The site on this BadM/Rrf2 family transcriptional regulator poses a problem of mixed chemistry. Greasy and aromatic side chains sit among charged ones and amides, spread over helices and loops. A binder has to cover the oily parts without stranding polar groups that would otherwise be comfortable in water.

Target sequence: MKVLTKNTDYAIRALLALAAEKGSYLSAKAIASGQDIPYQFLRRLLQEMIRHNLIVSKEGARGGFMLEKDPDAITVTQLIEIFQGKVQVSECMFRKQICGNRSRCVLRHEIMRIEQVVQSEFEKVTIGKLLRDLEAANRK

Starting design, a 71-residue helical minibinder: GEEKKRLRKELNNVMDKVFKISLKIHYQSELHDFLFDLLADPRMDDFLENASEEELRKEIEIWKRILAAIQ

A model of the two together, with the target as the first chain:
Amino acid sequence: MKVLTKNTDYAIRALLALAAEKGSYLSAKAIASGQDIPYQFLRRLLQEMIRHNLIVSKEGARGGFMLEKDPDAITVTQLIEIFQGKVQVSECMFRKQICGNRSRCVLRHEIMRIEQVVQSEFEKVTIGKLLRDLEAANRK
Amino acid sequence: GEEKKRLRKELNNVMDKVFKISLKIHYQSELHDFLFDLLADPRMDDFLENASEEELRKEIEIWKRILAAIQ
């Protein structure tokens, strides 16, 4: 069972690097080396972030990428929807074909309720909150 | 030279298409992890810089087969 995919995990890493450099452009190479993300894969993540208006880019020697949105406005639920899709805590086999069995339909309703709770909790987690938590941890 | 640059661009274009599909398949966690491991392979950056034309052409064909299998 996996709530966050590796695509979402790596996207969060890149956004934390950008949030830490608030108000400045950061190059793709600096993000890649600082977060240990392969450069070509990071380039693809950054393109999706531009498509969803999370970041902006600037050309040139002093260019790079910078957050467009307030870090406190970027929720983990939004990132899940961009980089993996709907929040799910179980495999789809309970969702597709099994509603002919009443016992499985009852369980499926409870799983869906739990998924809504998980989604609601991730709405409370923002890039800004994660950055503050990371900075607090590093002071120790 | 120019042919390697064209082949690197073609390879990246096919990989970009596979990447976009990977954004939509979270419910197939084994397939997602497989595609992630290929797309985020740390050796790919070095391969793109150092591969011969023949190696680039072979890799393009592999990625085209991957793309066809997951569409």
């Amino acid at each position: 069972m996996k709530v966050l995919t590796k695509n979402t995990d790596y996207a969060i890493r890149a956004l934390l690097a950008l949030a830490a450099e608030k108000g400045s452009y950061l190059s793709a190479k600096a993000i890649a080396s600082g977060q240990d993300i392969p450069y070509q894969f990071l380039r693809r993540l950054l393109q999706e972030m531009i498509r969803h208006n999370l970041i902006v880019s600037k050309e040139g020697a002093r260019g790079g990428f910078m957050l467009e949105k307030d870090p406190d406005a970027i929720t983990v639920t939004q990132l899940i929807e961009i980089f993996q899709g709907k929040v799910q805590v179980s495999e789809c086999m309970f969702r597709k074909q099994i509603c002919g069995n009443r016992s499985r339909c009852v369980l499926r309703h409870e799983i869906m309720r739990i998924e809504q709770v998980v989604q609601s909790e991730f709405e409370k987690v923002t890039i800004g909150k994660l950055l503050r938590d990371l900075e607090a941890a590093n002071r120790k | 030279g120019e042919e390697k640059k064209r082949l690197r661009k073609e390879l990246n274009n096919v990989m970009d298409k596979v990447f976009k599909i990977s954004l939509k398949i979270h419910y197939q966690s084994e397939l997602h992890d497989f595609l992630f491991d290929l797309l985020a392979d740390p050796r790919m950056d070095d391969f793109l810089e150092n591969a011969s034309e023949e190696e680039l052409r072979k890799e393009i064909e592999i990625w085209k087969r991957i793309l066809a299998a997951i569409q």

Every structure and binding verdict here comes from computer modeling, with nothing measured. Each candidate is made from, and compared with, the best design so far, called the reference. Mutations are always in the binder.

## Candidate 1: three helices

What does K20M/D33P/L48A do to the starting design?

Prediction: Binding is sharply reduced, with no reliable model of the complex. In the reference, binder K20 grazes target E48, binder D33 forms a salt bridge with target K2, and binder L48 rests against target Q40. The mutations remove charges, shorten a side chain and put proline into helix 2. Any of these could be responsible.

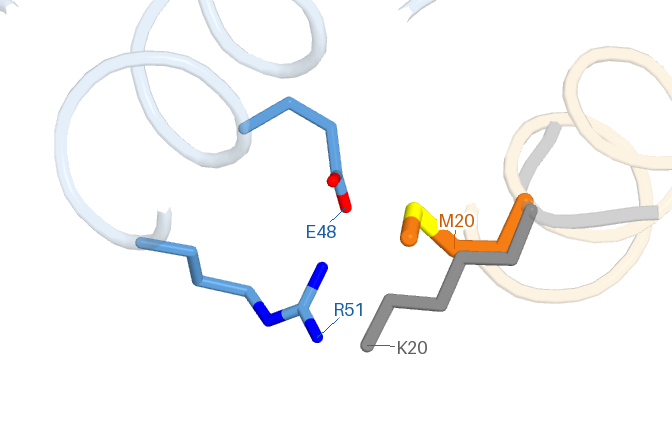
K20M, overlaid on the reference pose near target E48 and R51, with the old side chain gray, the new one orange and target residues blue. The close-ups each come from a single predicted structure, whose polar contacts are dashed; the discussion ignores those that don't recur across predictions.

## Candidate 2: isoleucine at 19

How does F19I fare in helix 1?

Prediction: It is severely damaging, leaving no trustworthy pose. The original ring lies against target F41, R44, L45 and E48. Isoleucine is hydrophobic too, but shorter and branched near the backbone, so it probably cannot cover this patch.

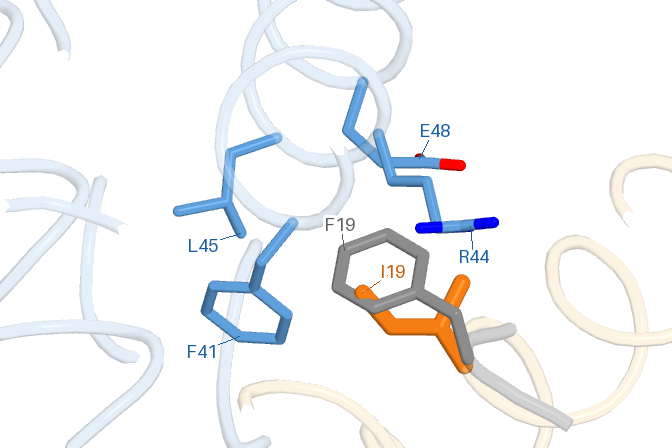
F19I beside target F41, R44, L45 and E48.

## Candidate 3: helix 1 and the following loop

What comes of N12S/H26D/Q28Y?

Prediction: Binding is improved. Binder Q28 has no lasting contact, whereas Y28 lies along target K2, Q88, S90 and E91 and hydrogen bonds to the backbone of K2 and Q88. Its neighbor Y27 also engages target K2 and T5.

There are losses too. Binder S12 gives up the asparagine's hydrogen bond to target R44, and D26 only brushes the loop that histidine leaned on. Binder S22 and H32 let go of target N7, and binder D37 of target K6. The tyrosine is a plausible source of the gain, but it is not tested alone. All three mutations enter the reference.

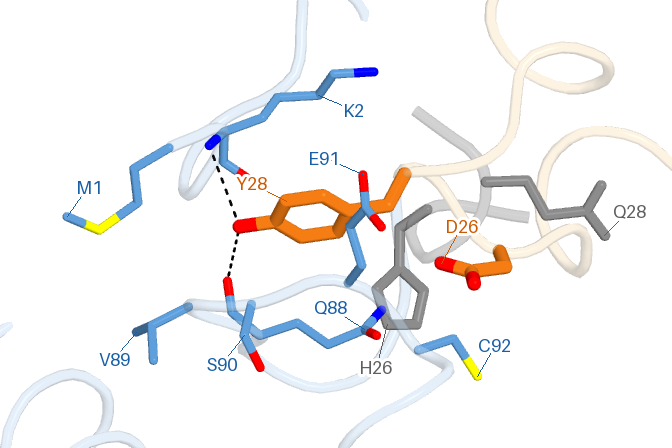
Q28Y and H26D near target K2, Q88, S90, E91 and C92.

## Candidate 4: leucine at 19

What about F19L?

Prediction: Binding is reduced. Leucine keeps the contact with target R44 but loses F41 and L45, and new contacts elsewhere, including those of binder L23 and F36 with target N7, do not compensate. As with isoleucine, a smaller aliphatic group seems a poor substitute for the broad ring.

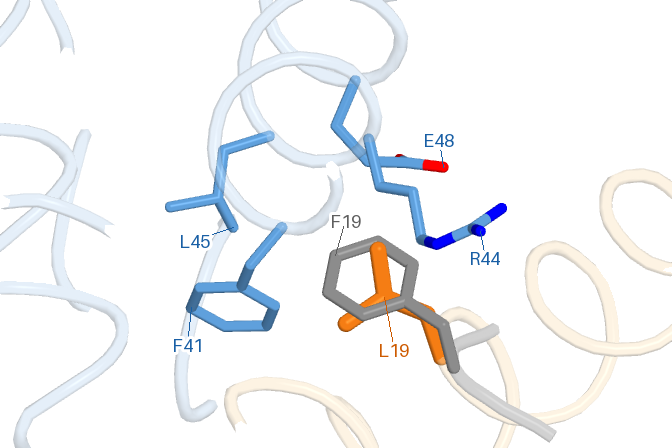
F19L with target F41, R44, L45 and E48.

## Candidate 5: an amide, a ring and a thioether

Where does D16N/Y28F/F36M lead?

Prediction: The combination is highly unfavorable. Binder N16 reduces the salt bridge with target R44 to a hydrogen bond. F28 stays against the target's loops but has no hydroxyl for bonding to their backbone. M36 touches target N7 in place of K6, Y10 and F41. Binder D37 regains its salt bridge with target K6, but each mutation gives something up, and their shares cannot be separated.

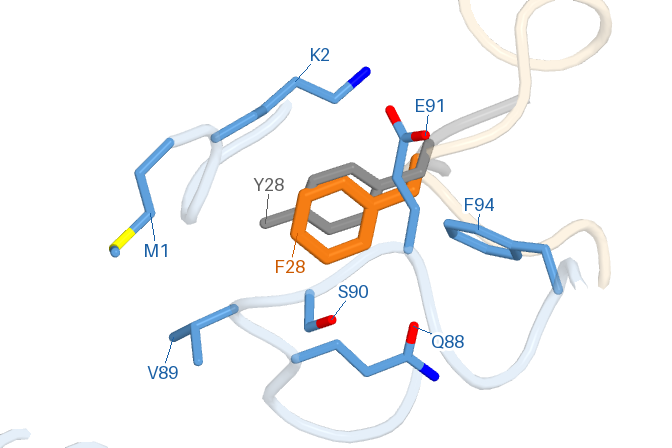
Y28F among target K2, Q88, V89, S90 and E91.

## Candidate 6: proline at 26

How does the loop respond to D26P?

Prediction: The mutation is damaging. Binder D26 only skims target Q88 and C92, and proline makes no persistent contact. The larger change is at binder Y28, which loses its hydrogen bonds to the backbone of target K2 and Q88, although Y27 gains one to K2. Proline restricts the backbone and may shift how the loop presents its tyrosines.

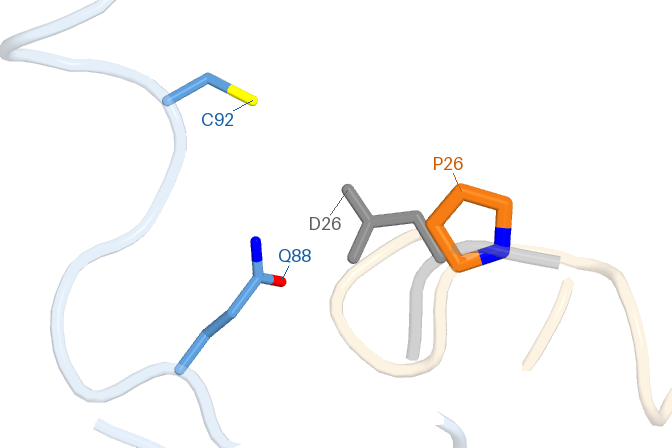
D26P near target Q88 and C92.

## Candidate 7: glutamine at 23

What happens with L23Q in helix 1?

Prediction: Binding is greatly reduced. Binder L23 nestles against target E48 and F83, while glutamine keeps only E48. A polar amide is likely a poor partner for the F83 ring, which suits a hydrocarbon side chain.

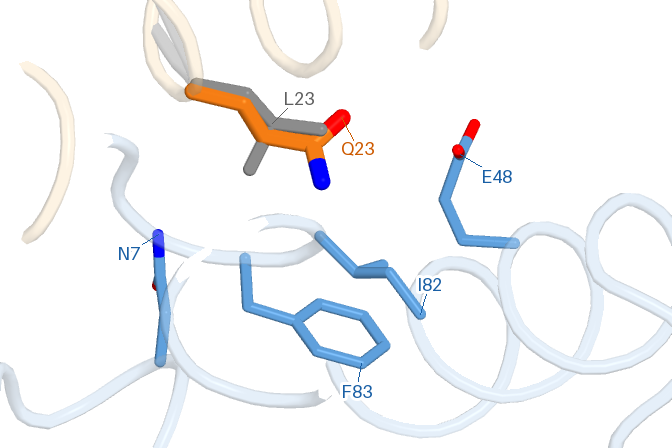
L23Q with target N7, E48, I82 and F83.

## Candidate 8: the loop and helix 2

What is the effect of D26H/F36H/A40L?

Prediction: It is strongly unfavorable, and the binder cannot be placed with confidence. H26 restores the starting residue. In the reference, binder F36 covers target K6, Y10 and F41, and binder A40 also meets F41. A more polar ring and a bulkier neighbor could each disturb that arrangement.

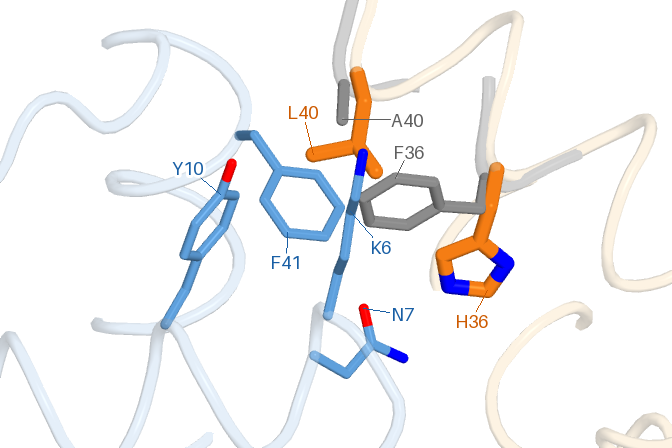
F36H and A40L facing target K6, N7, Y10 and F41.

## Candidate 9: arginine at 40

How does A40R perform by itself?

Prediction: Binding is drastically reduced, and no dependable pose emerges. Alanine's methyl group sits directly against target F41. A long, charged side chain probably lacks room there, a reading consistent with the leucine variant.

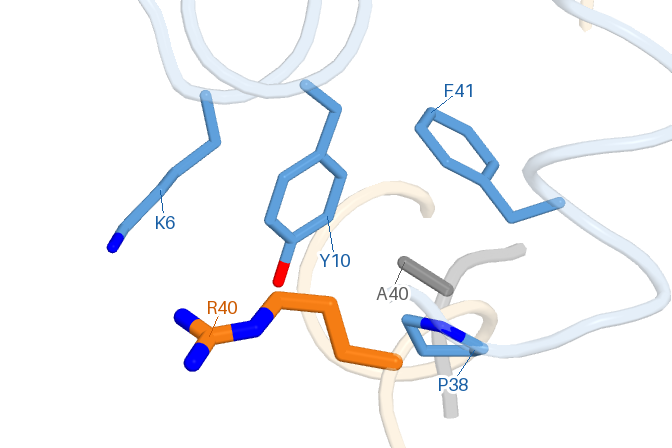
A40R, overlaid on the reference pose, near target K6, Y10, P38 and F41.

## Candidate 10: alanine at 34

What does F34A do in helix 2?

Prediction: It is advantageous. Neither side chain makes sustained contact with the target, so the interface does not explain the gain. Alanine favors helices and might help the binder hold its shape, but that is conjecture. F34A joins the reference.

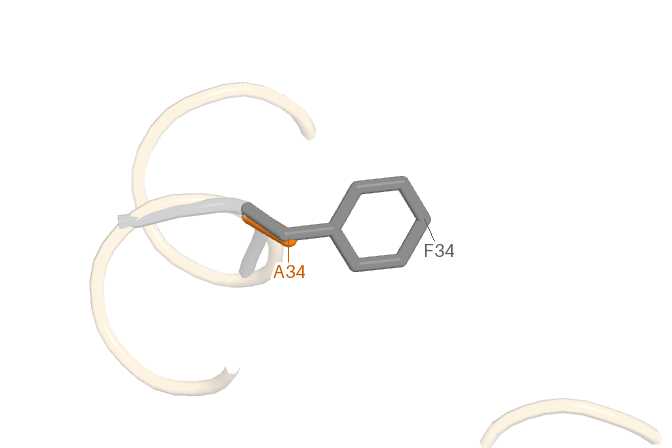
F34A, with no target residue near enough to be drawn.

## Candidate 11: tyrosine at 22

How does S22Y turn out in helix 1?

Prediction: Binding is improved. In the current reference, binder S22 has no stable partner. Tyrosine reaches target N7 and F41 and hydrogen bonds to N7, apparently suiting a spot where an amide and an aromatic ring lie together.

Elsewhere, binder Y27 gains a hydrogen bond to the backbone of target K86, and binder M44 settles against target Q40. Binder D45 trades its bonds to the backbone of target Y39 and Q40 for one to the Q40 side chain. S22Y is carried forward.

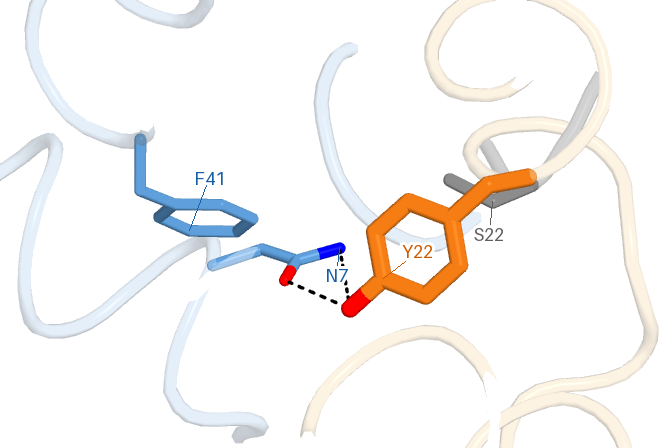
S22Y beside target N7 and F41.

## Candidate 12: tyrosine at 23

And L23Y, one position along?

Prediction: It is very damaging. Tyrosine retains the contacts with target E48 and F83 and adds hydrogen bonds to E48 and R51, so the contacts alone do not account for the result. Together with glutamine, it suggests that this position prefers leucine's shape and nonpolar tip.

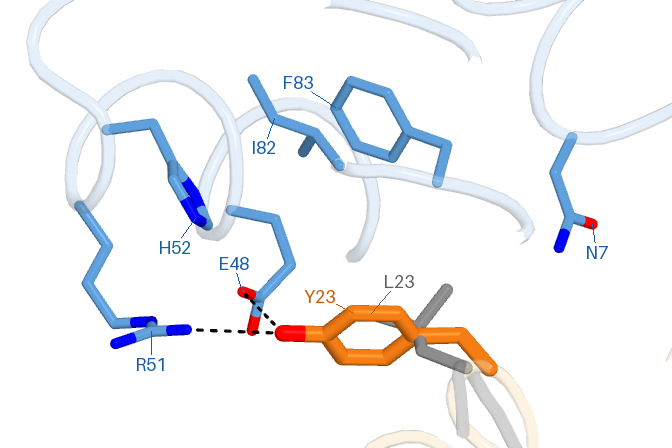
L23Y among target E48, R51, H52, I82 and F83.

## Candidate 13: leucine at 22

What follows from Y22L?

Prediction: Binding is heavily reduced. Leucine holds neither target N7 nor F41, and the binder shifts. Binder Y27 loses target K2 and T5, and new contacts, such as one with target C92, do not make up for it. Like serine, leucine appears to lack the reach that tyrosine supplies.

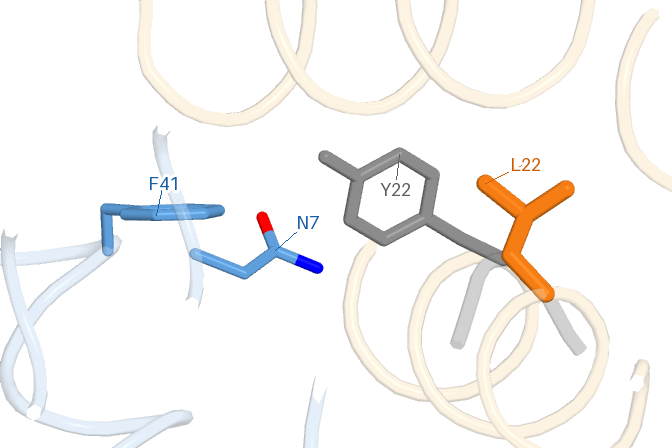
Y22L near target N7 and F41.

## Candidate 14: helices 1, 2 and 4

What does M15L/F36H/R57K bring?

Prediction: The set is decidedly unfavorable, with a large drop in modeled binding. Binder L15 rests against target R44 as methionine does, and position 57 stays clear of the target. H36 keeps target K6 and F41 but loses Y10. That makes the smaller, more polar ring the leading suspect, though it is not isolated.

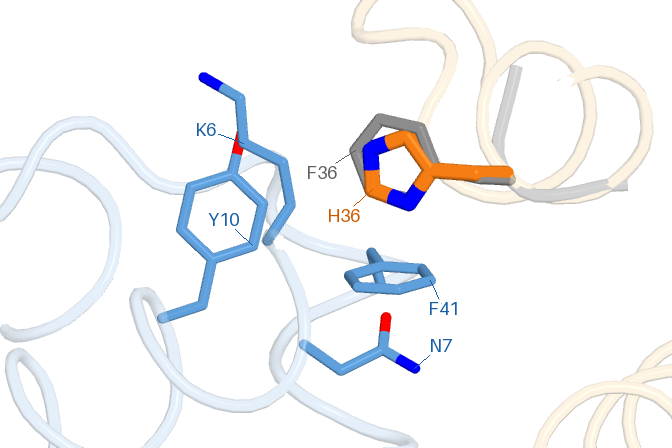
F36H with target K6, N7, Y10 and F41.

## Candidate 15: proline at 40

How does helix 2 take A40P?

Prediction: The mutation is severely damaging, and the model finds no convincing placement. Proline lacks the backbone NH used in helical hydrogen bonding, and its ring adds bulk where alanine meets target F41. As with arginine and leucine, a tight fit may be the problem.

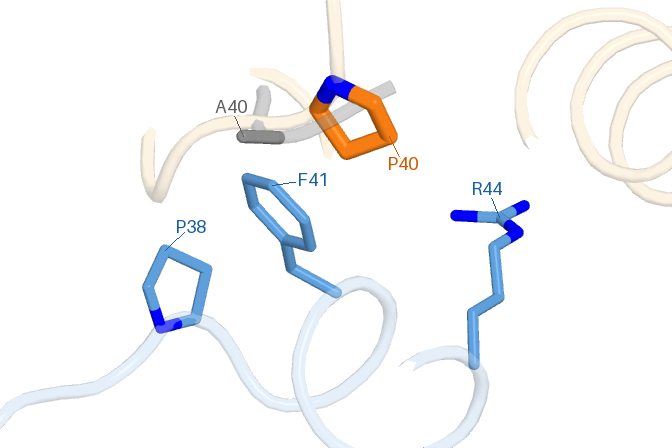
A40P near target P38, F41 and R44.

## Candidate 16: an acid and two tyrosines

What is the result of S12D/F19Y/D45Y?

Prediction: Binding is much reduced. Binder D12 forms salt bridges with target R43 and R44, which serine only grazes. Binder Y45 stays against target Y39 but swaps a hydrogen bond to Q40 for one to target K29.

Binder Y19 loses target L45 and hydrogen bonds to target N7, while binder Y22 loses its bond to N7 and its contact with F41. The tyrosines at 19 and 22 may be competing, although the other mutations could also contribute.

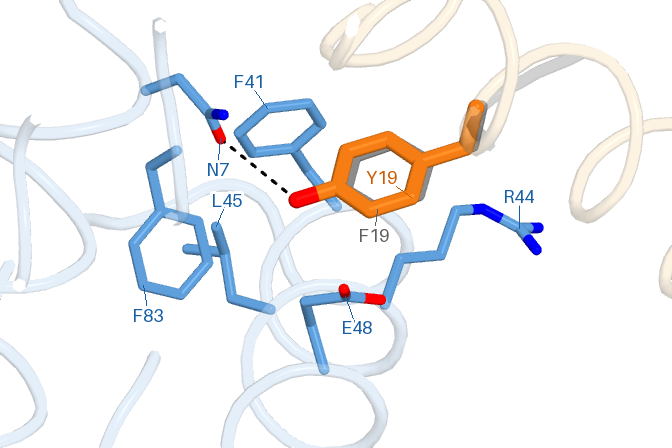
F19Y among target N7, F41, R44, L45 and E48.

## Candidate 17: two lysines and a leucine

How does L23K/Y27K/Y28L compare?

Prediction: It is strongly unfavorable. Binder K23 gains a salt bridge with target E48, but loses F83 and brings its positive charge close to target R51. Binder K27 retains only target T5 and Q84, and L28 only K2 and E91. The tyrosines' hydrogen bonds to the target backbone disappear. Both regions plausibly add to the loss.

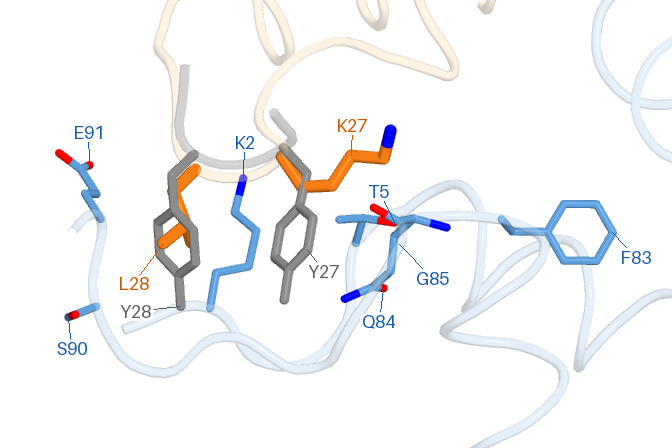
Y27K and Y28L near target K2, T5, Q84, S90 and E91.

## Candidate 18: three sites across the binder

What happens with S12A/D26R/D45V?

Prediction: Binding is steeply reduced, with no credible pose. In the reference, binder S12 and D26 touch the target only lightly, while binder D45 lies against target Y39 and hydrogen bonds to Q40. Valine cannot make that bond, and arginine reverses the charge at 26. Either might matter, but the cause is unresolved.

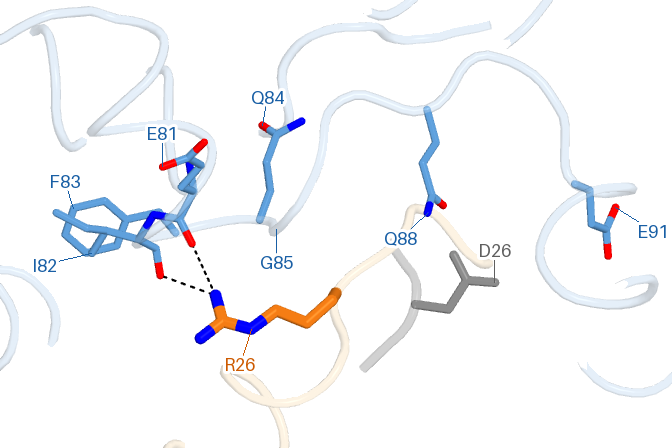
D26R near target F83, Q84, G85, Q88 and E91.

## Candidate 19: glycine at 12

What does S12G do in helix 1?

Prediction: Binding is essentially unchanged. Serine brushes target R43 and R44, and glycine brushes only R44, so the side chain seems to contribute little. The reference keeps serine.

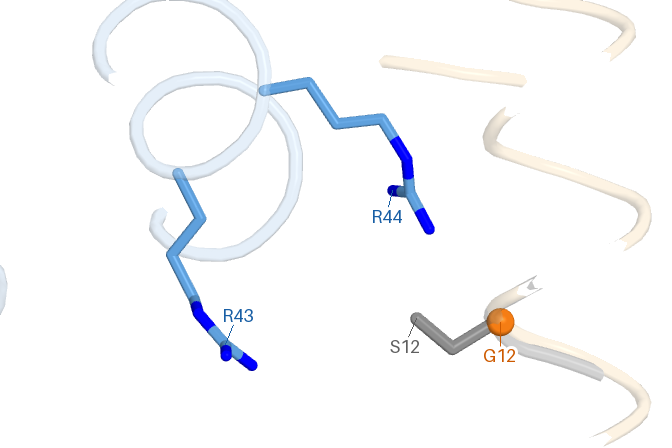
S12G beside target R43 and R44.

## What this target wants

The best design is candidate 11, carrying N12S/S22Y/H26D/Q28Y/F34A. Its predicted binding is greatly improved over the start, and its interface is modeled with confidence.

Final sequence: GEEKKRLRKELSNVMDKVFKIYLKIDYYSELHDALFDLLADPRMDDFLENASEEELRKEIEIWKRILAAIQ

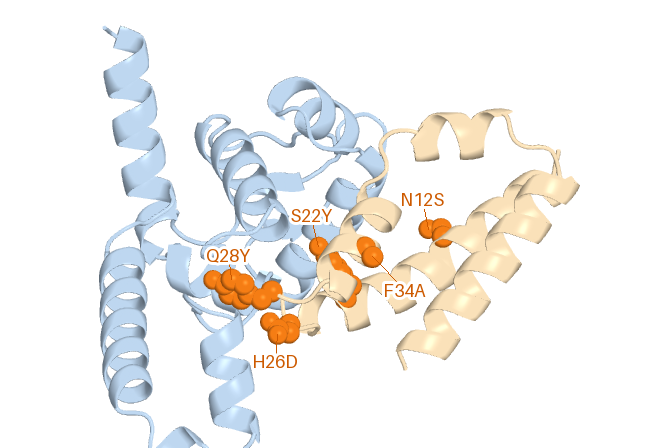
The final complex, with the target pale blue, the binder pale orange and side chains that differ from the start as orange spheres.

The predictions favor a close fit around target F41. On the binder, that means phenylalanine at 19, tyrosine at 22 to bond with target N7 as well, and a small alanine at 40. Phenylalanine at 36 and leucine at 39 complete the cluster, while leucine at 23 covers target F83.

Around this core, the favored design uses tyrosines at 27 and 28 to grip the backbone of the target's loops. Binder D16 pairs with target R44, D33 with target K2, and D45 with target Q40. Support for these residues, and for F36, comes from contacts and combined mutations, so it is less direct. Position 12 accepts serine or glycine, and alanine is favored over phenylalanine at 34, away from the interface.

The models argue against aliphatic replacements at 19 or 22, polar groups at 23, anything bulkier at 40, and proline at 26 or 40. Extra hydrogen bonds and salt bridges bring no predicted benefit in the candidates where they come with a disturbed hydrophobic fit.